The target was an AraC effector-binding domain-containing protein from the Rhizobium/Agrobacterium group, and the sequence used may be a single domain of it. Its site combined a helical stretch, several strands and neighboring loops, mixing hydrophobic and polar side chains.

Target sequence: MEDLSPRIVGSPSMLMAVITREYAMGEIDGIPAQWQEFNRLYGALEDTVGDVAYGICTHEDGKDGHFNYHTAIEIAEPSSLLPAGFTFLSLPARVYAVFTLDGHVSGIPPLVQRIFTEWLPASGFRHGAFPDMLERYDERFDPKTGTGITEIWIPIES

The starting design was a helical minibinder of 63 residues: SEEERIERLRKAFELLIEKAKEKGFDEETIENLEEMKEMLVNGEIPPSHARVIFPAYYLYVYR

Folding the sequences together gives this model.
Amino acid sequence: MEDLSPRIVGSPSMLMAVITREYAMGEIDGIPAQWQEFNRLYGALEDTVGDVAYGICTHEDGKDGHFNYHTAIEIAEPSSLLPAGFTFLSLPARVYAVFTLDGHVSGIPPLVQRIFTEWLPASGFRHGAFPDMLERYDERFDPKTGTGITEIWIPIES
Amino acid sequence: SEEERIERLRKAFELLIEKAKEKGFDEETIENLEEMKEMLVNGEIPPSHARVIFPAYYLYVYR
Repeated sequence: MEDLSPRIVGSPSMLMAVITREYAMGEIDGIPAQWQEFNRLYGALEDTVGDVAYGICTHEDGKDGHFNYHTAIEIAEPSSLLPAGFTFLSLPARVYAVFTLDGHVSGIPPLVQRIFTEWLPASGFRHGAFPDMLERYDERFDPKTGTGITEIWIPIES
Repeated sequence: SEEERIERLRKAFELLIEKAKEKGFDEETIENLEEMKEMLVNGEIPPSHARVIFPAYYLYVYR
């Protein structure tokens, strides 16, 4: 088994323009369509910061068995003129453990499983409260093939 | 209560495993999900870790 060796990255706060959907754990068949919708619409956004797409996982207390998934791009400042379907999501400044996947995105689930069952328990860190996790897709990732470099960002606290 | 939280997540794992079987995911993937469910039930991982793993299993898109 290959040892996991993340980068530790301090990140300033980020303001995201997002399309958000709620899913029951085990009923996540809608995520591909969510990405298709996001990819069709995000070009109408103004003031985007770079060209990096994020998949952001969050949850609400009291809604065990459910999570929110946000398809996201960073924006520089709020605007009252968001295209239909978008809302804002503010990510606070956080320290992240950043893991890299080189390959097809089908490798994300087993990587995340190893992070939370092997790496994090042995790391001395605690999982940060918010966001639960980021998937980061930059130009090294090819959305047509689902391959390339993907980063998994896990918030951590001492 | 923590017991109620664990039970809800255990049920969520069972649903996810059933869905993965329906989609024809390989035995290794099914075994990994079963193992994680057991780790949760046995107290080997906390509920907060188990709940984060679920969204990563959007297997339908990437198989």

Its third helix lay against the target's helical residues and strands, while its first helix reached the loops and its second met target Gln113 and Thr117. All structures and outcomes here were computed, with no confirmation by experiment. Each candidate made substitutions in the best binder so far, called the parent.

## Candidate 1: position 56

The first candidate changed alanine 56 to serine in the third helix, where the alanine had rested against target Pro109 and Val112. The thing to know about this substitution is that it strengthened the predicted interaction, making this design the parent.

Ser56 kept only the Pro109 contact, but binder Tyr58 gained packing and a hydrogen bond with target Tyr69, and binder Leu59 reached target Ile108. The benefit may have come from the way these neighbors settled.

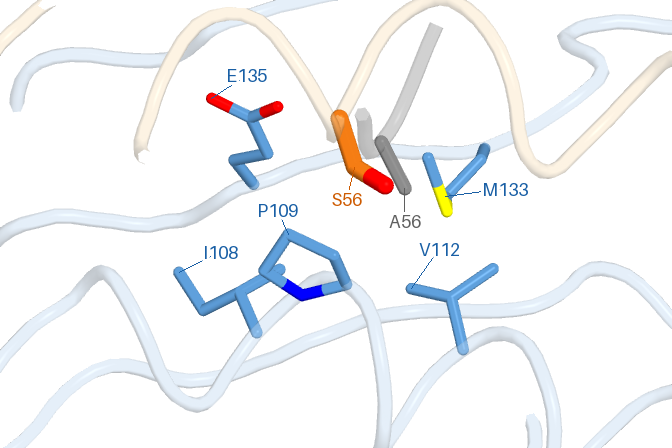
Alanine 56 to serine near target Ile108, Pro109 and Val112, with the old side chain gray, the new one orange and target residues blue. Each close-up shows one of several predicted models, with close polar atoms joined by dashes; the text goes by what most predictions agree on, which may be fewer bonds.

## Candidate 2: positions 5 and 54

Arginine 5 to asparagine came with phenylalanine 54 to serine. Arg5, in the first helix, had formed a salt bridge with target Asp64, and Phe54, in the third, had touched target Met25. The variant's predicted interaction lost a great deal of strength against the parent.

It could not be placed reliably on the target. Losing either the charge or the aromatic packing could have been responsible.

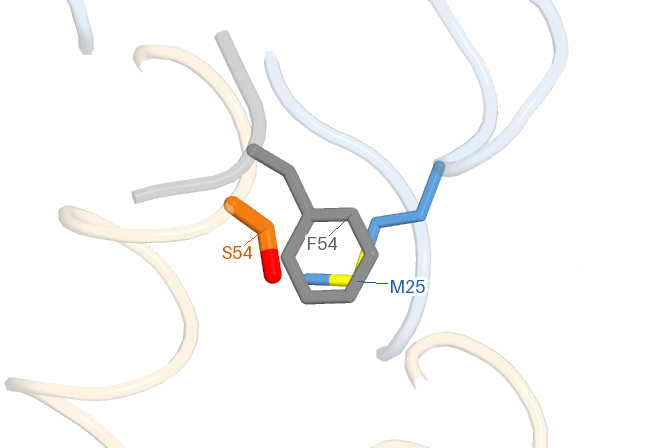
Phenylalanine 54 to serine beside target Met25.

## Candidate 3: position 19

Lysine 19 to arginine altered a first-helix residue that had touched target Ile28 and formed a salt bridge with Asp29. Versus the parent, it was predicted to bind worse.

Arg19 paired with target Glu27 instead and left Ile28. The charge was unchanged, so lysine's slimmer shape probably suited this loop better.

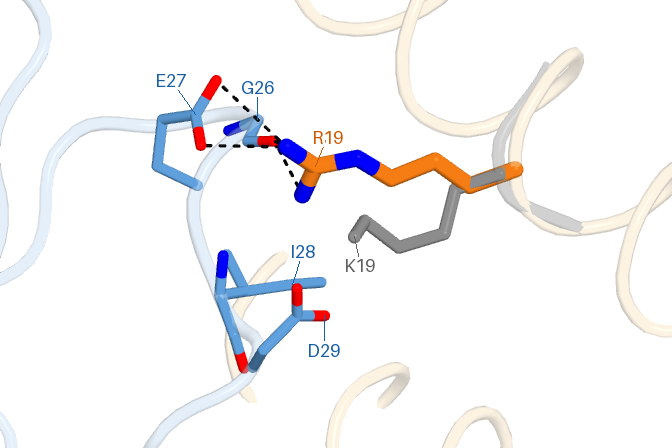
Lysine 19 to arginine near target Glu27, Ile28 and Asp29.

## Candidate 4: position 63

Arginine 63 to histidine changed the binder's terminal residue, which had leaned on target His104 and Ser106. When it was modeled, the complex was essentially unaffected, and the parent stayed.

His63 only grazed target Lys144, Thr145 and Gly146, suggesting that the original contacts had contributed little.

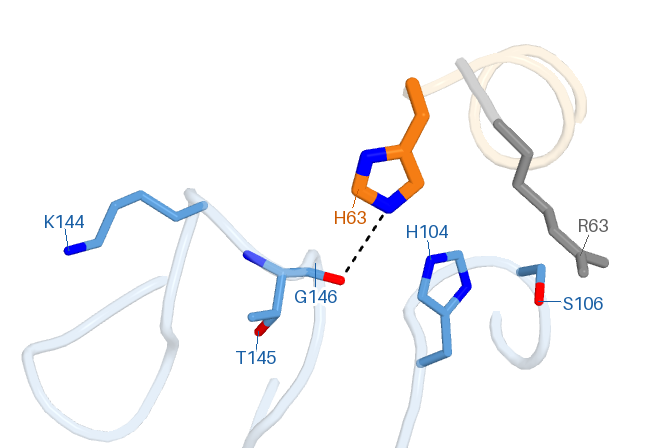
Arginine 63 to histidine with target His104, Ser106 and Lys144 through Gly146.

## Candidate 5: positions 8, 45 and 58

This candidate combined arginine 8 to glutamine, isoleucine 45 to phenylalanine and tyrosine 58 to phenylalanine. Arg8 had touched target Asp64, and the loop residue Ile45 had met Thr117. Tyr58 had sat against target Ile28, Ile31 and Pro32 while hydrogen bonding to Trp35, Tyr69 and Glu135. The main point is that the combination greatly weakened the predicted interaction.

No dependable arrangement emerged, so the missing hydroxyl could not be separated from the lost charge or the bulkier loop residue.

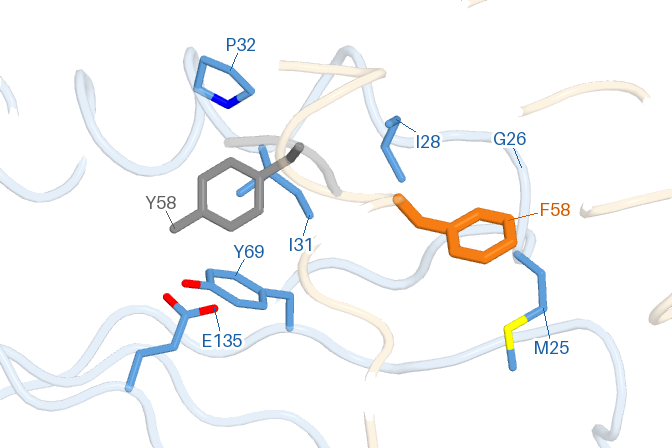
Tyrosine 58 to phenylalanine, laid onto the parent's pose, near target Ile31, Tyr69 and Glu135.

## Candidate 6: leucine at 57

Tyrosine 57 to leucine replaced a third-helix ring that had lain against target Pro109. The modeled interaction fell far below the parent's in strength.

The binder's placement became uncertain. Aromatic rings often stack well on proline, and a branched leucine probably could not supply that flat surface.

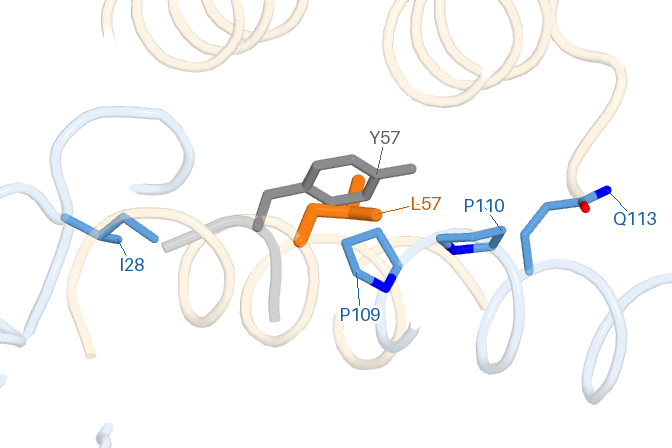
Tyrosine 57 to leucine near target Pro109, Pro110 and Gln113.

## Candidate 7: histidine at 57

Tyrosine 57 to histidine changed the same contact with target Pro109. Compared with the parent, this variant was expected to bind far worse.

Again there was no trustworthy placement. Histidine is aromatic but smaller and more polar, which suggested that the position needed a large, mostly hydrophobic ring.

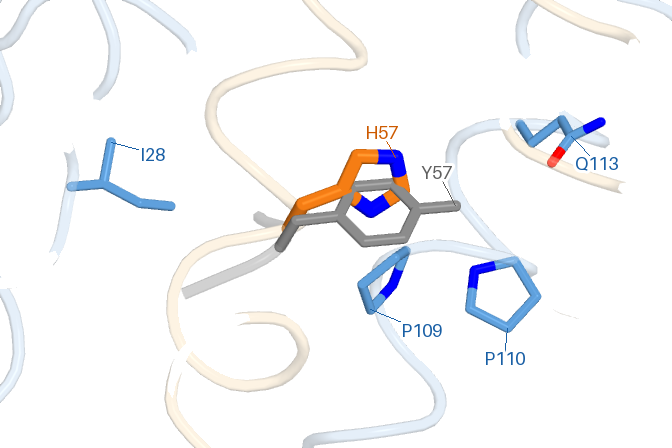
Tyrosine 57 to histidine near target Pro109, Pro110 and Gln113.

## Candidate 8: positions 5, 19 and 58

Arginine 5 to glutamine and lysine 19 to glutamate accompanied tyrosine 58 to phenylalanine. The basic residues had paired with target Asp64 and Asp29, respectively, and Tyr58 had hydrogen bonded to target Trp35, Tyr69 and Glu135. When the set was modeled, the complex was destabilized.

Gln5 hydrogen bonded to target Asp64, Glu19 touched Ile28, and Phe58 met Ile28 and Phe67. The salt bridges and tyrosine's hydrogen bonds were gone. Placing glutamate beside an acidic target loop may also have hurt, although no substitution was isolated.

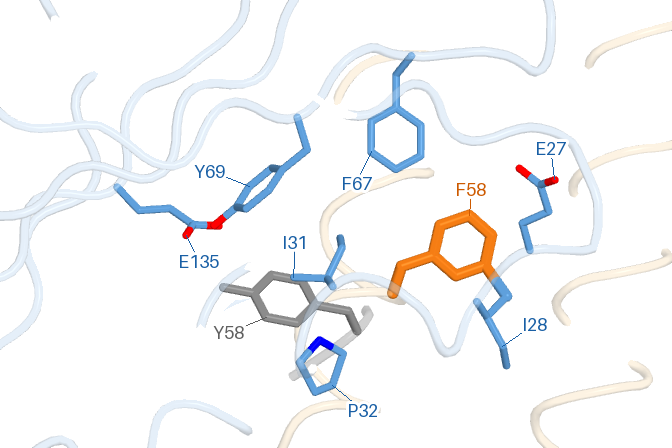
Tyrosine 58 to phenylalanine among target Ile28, Phe67, Tyr69 and Glu135.

## Candidate 9: positions 33, 52 and 59

Here the substitutions were leucine 33 to tyrosine, valine 52 to leucine and leucine 59 to lysine. Leu33 had lacked a consistent target contact, Val52 had fitted against target Phe116 and Met133, and Leu59 against Val105, Ile108 and Pro109. What mattered was that together they sharply weakened the predicted interaction.

The binding geometry was unresolved. A charge in the hydrophobic patch around binder position 59 was a plausible cause, as was crowding at 52.

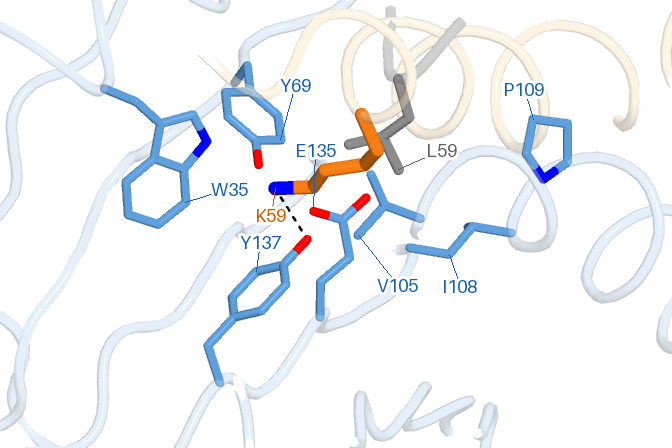
Leucine 59 to lysine near target Val105, Ile108 and Pro109.

## Candidate 10: position 36

Methionine 36 to asparagine changed a second-helix residue that had spanned target Gln113 and Thr117. The computed interaction lost strength against the parent.

Asn36 reached only Gln113, while binder Ile53 lost target Val112 and binder Arg63 lost Ser106. The short polar side chain apparently could not cover the surface that methionine had.

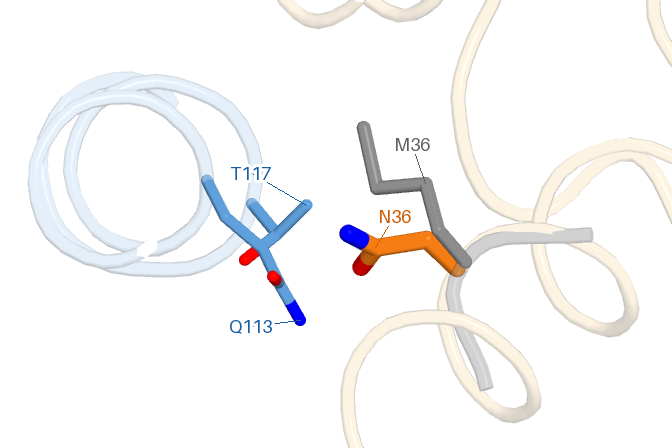
Methionine 36 to asparagine beside target Gln113 and Thr117.

## Candidate 11: positions 19 and 57

Lysine 19 to histidine was paired with tyrosine 57 to arginine. The lysine had engaged target Ile28 and Asp29, and the tyrosine Pro109. Relative to the parent, predicted binding was much worse.

No reliable complex was available to inspect. The result fitted a need for a large ring at binder position 57, though losing the lysine could have contributed.

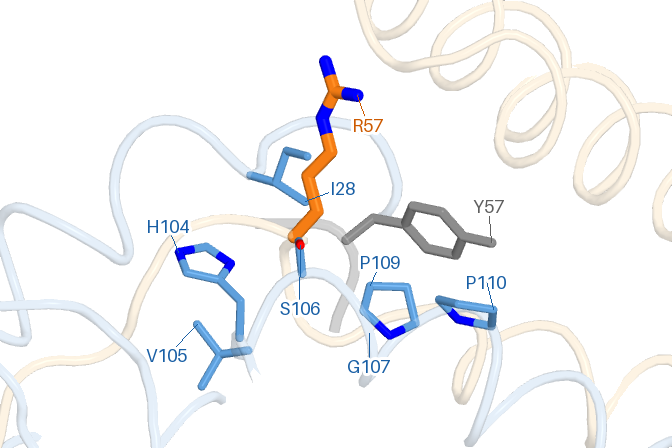
Tyrosine 57 to arginine, laid onto the parent's pose, near target Ser106, Pro109 and Pro110.

## Candidate 12: positions 8 and 56

Arginine 8 to serine and serine 56 to tryptophan replaced residues that had touched target Asp64 and Pro109, respectively. Once modeled, the complex was severely destabilized.

The binder found no convincing position. Tryptophan may have been too bulky for the space beside target Pro109, but its effect was not separated from the arginine's removal.

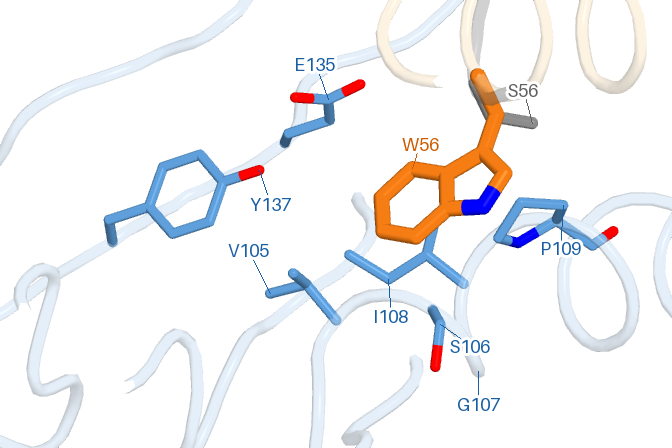
Serine 56 to tryptophan, laid onto the parent's pose, near target Ile108, Pro109 and Glu135.

## Candidate 13: positions 55, 57 and 58

The third helix received proline 55 to glutamine, tyrosine 57 to tryptophan and tyrosine 58 to phenylalanine. Pro55 had touched target Cys57 and Phe67, Tyr57 had covered Pro109, and Tyr58 had hydrogen bonded to Trp35, Tyr69 and Glu135. The thing to know is that this trio greatly strengthened the predicted interaction, and all three were carried forward.

The binder shifted. Gln55 kept proline's contacts and hydrogen bonded to target Asp132. Trp57 spread across target Pro109 and Pro110 and hydrogen bonded to Gln113, while Phe58 settled among target Tyr23, Ile31 and Phe67.

Broader aromatic packing and new polar contacts presumably outweighed the losses, which included binder Arg5's salt bridge and second-helix contacts with target Thr117. The credit belonged to the set, since Phe58 had also appeared in losing combinations.

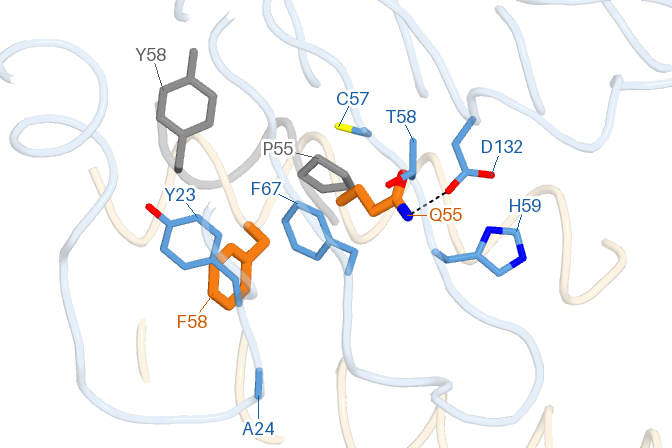
Tyrosine 58 to phenylalanine and proline 55 to glutamine, with the old binder laid onto the new pose, near target Tyr23, Phe67 and Asp132.

## Candidate 14: position 56

Serine 56 to glutamine lengthened a residue that now touched target Pro109 and Val112. The predicted interaction kept roughly the strength of the parent, and serine was retained.

Gln56 additionally reached target Met133, but binder Gln55 lost packing against target Cys57 and Asp132, and binder Leu59 left Ile31. The gain and losses may have canceled.

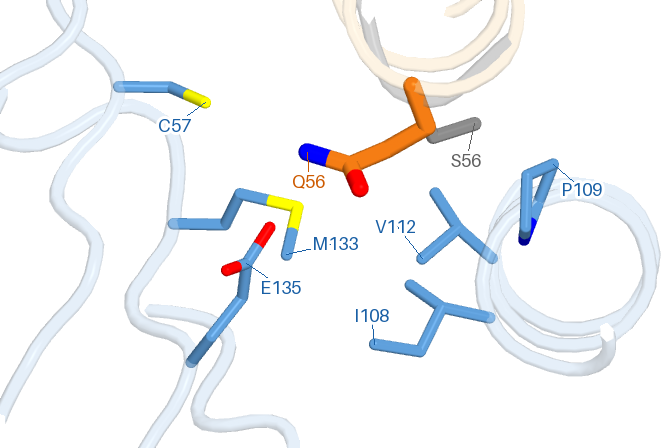
Serine 56 to glutamine near target Pro109, Val112 and Met133.

## Candidate 15: positions 53 and 62

Isoleucine 53 to valine came with tyrosine 62 to leucine, both in the third helix. Ile53 had contacted target Gln113 and Phe116, and Tyr62 had hydrogen bonded to the backbone of target Gly26. Versus the parent, the pair was predicted to bind better, and it became the new parent.

Val53 kept the same partners, while Leu62 and binder Lys19 both gained contact with target Ile28. Better hydrophobic coverage of that loop was a possible explanation, but neither substitution was tried alone.

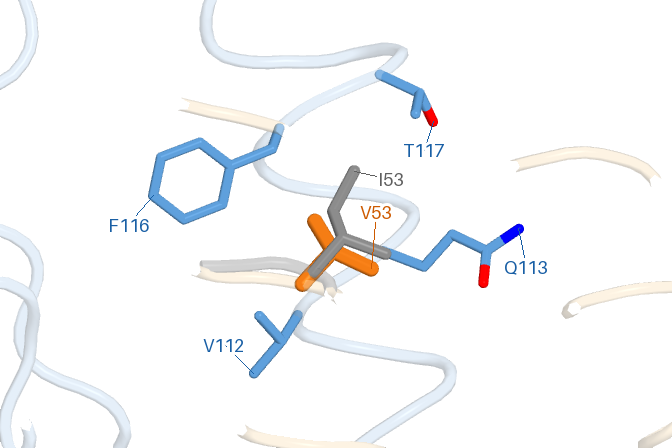
Isoleucine 53 to valine beside target Gln113 and Phe116.

## Candidate 16: positions 51, 55 and 57

This candidate joined arginine 51 to asparagine, glutamine 55 to phenylalanine and tryptophan 57 to leucine. Arg51 had formed a salt bridge with target Asp132 and a hydrogen bond with His59. Gln55 had touched target Phe67, and Trp57 had engaged Pro109, Pro110 and Gln113. In the model, the complex was heavily destabilized.

Its geometry was too uncertain to read. Leucine at 57 had already fared badly alone, and removing the salt bridge may have added to the cost.

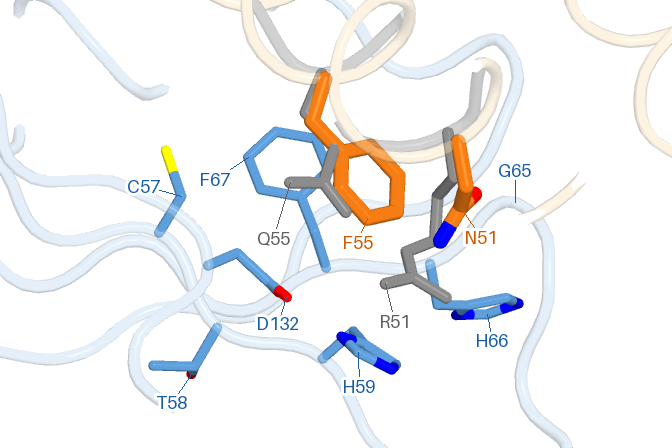
Glutamine 55 to phenylalanine and arginine 51 to asparagine near target His59, Phe67 and Asp132.

## Candidate 17: positions 54 and 60

Phenylalanine 54 to methionine and tyrosine 60 to serine replaced third-helix rings, the first against target Met25 and the second against Ser106 and Pro109. The upshot was a much weaker predicted interaction.

Met54 still touched Met25, but Ser60 kept only Pro109. Binder Arg51 lost its salt bridge to target Asp132, and a new one between binder Arg63 and target Glu135 apparently did not compensate. Reduced packing at either substituted position could have unsettled the helix.

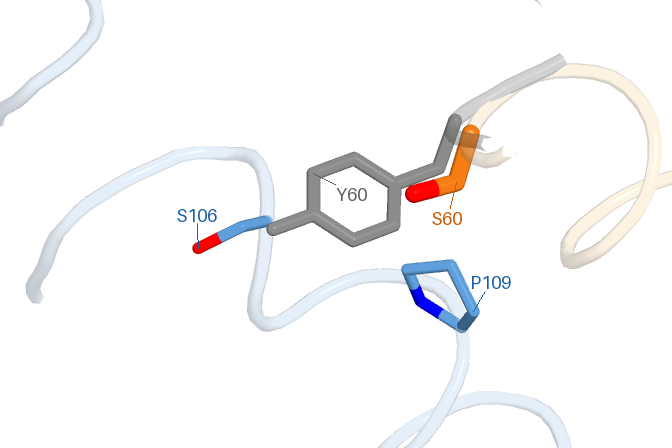
Tyrosine 60 to serine beside target Ser106 and Pro109.

## Candidate 18: positions 39, 52 and 58

Methionine 39 to glutamate accompanied valine 52 to alanine and phenylalanine 58 to leucine. Met39 had touched target Thr117; Val52 had met Phe116, Asp132 and Met133; and Phe58 had met Tyr23, Met25 and Phe67. The variant's computed interaction gave up much of the parent's strength.

Glu39 made no lasting contact, and Ala52 retained only target Phe116. Leu58 kept its partners and added target Ala24, so lost packing at 39 and 52 seemed the likelier cause, though none was isolated.

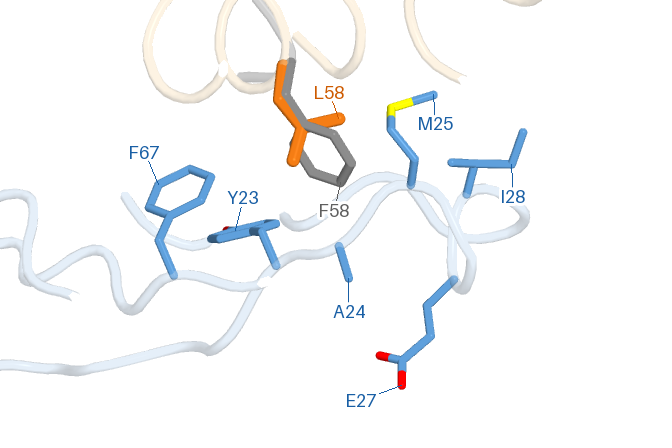
Phenylalanine 58 to leucine among target Tyr23, Ala24, Met25 and Phe67.

## Candidate 19: positions 59 and 60

Leucine 59 to phenylalanine was combined with tyrosine 60 to methionine. Leu59 had sat against target Tyr23, Phe67 and Tyr69, and Tyr60 against Ser106 and Pro109. The pair was predicted to bind about as well as the parent, which was retained.

Both new residues kept those partners, and Phe59 added target Ile31. These positions seemed to tolerate other sizable hydrophobic side chains.

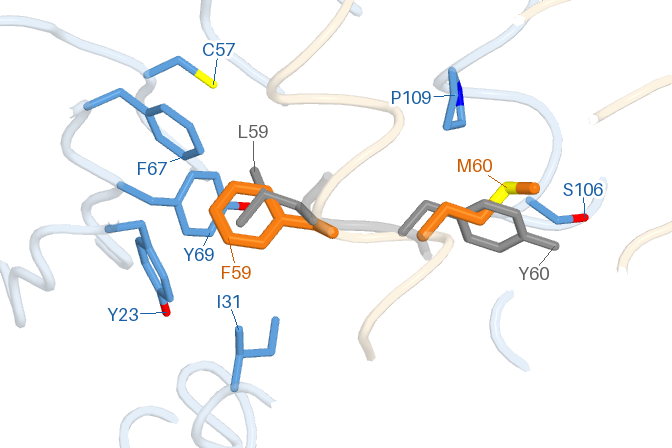
Leucine 59 to phenylalanine and tyrosine 60 to methionine near target Tyr23, Ile31, Phe67, Ser106 and Pro109.

## What the predictions favored

Candidate 15 was the best design overall, with predicted binding far better than the start: SEEERIERLRKAFELLIEKAKEKGFDEETIENLEEMKEMLVNGEIPPSHARVVFQSWFLYVLR

It carried Val53, Gln55, Ser56, Trp57, Phe58 and Leu62 as its changes, all in the third helix.

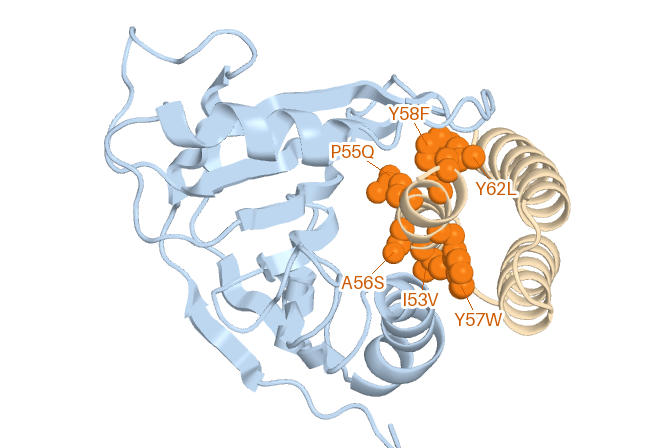
The whole final complex, with the target pale blue, the binder pale orange and side chains that differ from the start as orange spheres.

The predictions favored an interface carried by that helix. The clearest preference was a large aromatic ring at binder position 57 against target Pro109, with the best result coming from Trp57 together with Gln55 and Phe58. Serine beat alanine at 56, and glutamine did about as well as serine. Combined substitutions pointed, less directly, to hydrophobic residues at 52 and 53 facing target Phe116, at 54 facing Met25, at 58 and 59 facing Tyr23 and Phe67, at 60 facing Pro109, and at 62 facing Ile28.

Around that core, the predictions favored binder Met36 along the target helix and binder Lys19 by target Ile28, and were consistent with keeping binder Arg51 near target Asp132. They argued against leucine or histidine at 57, asparagine at 36 and arginine at 19. Tryptophan at 56, charges at 39 or 59, and very small residues at 52, 54 or 60 also looked worth avoiding, although each appeared only alongside other substitutions.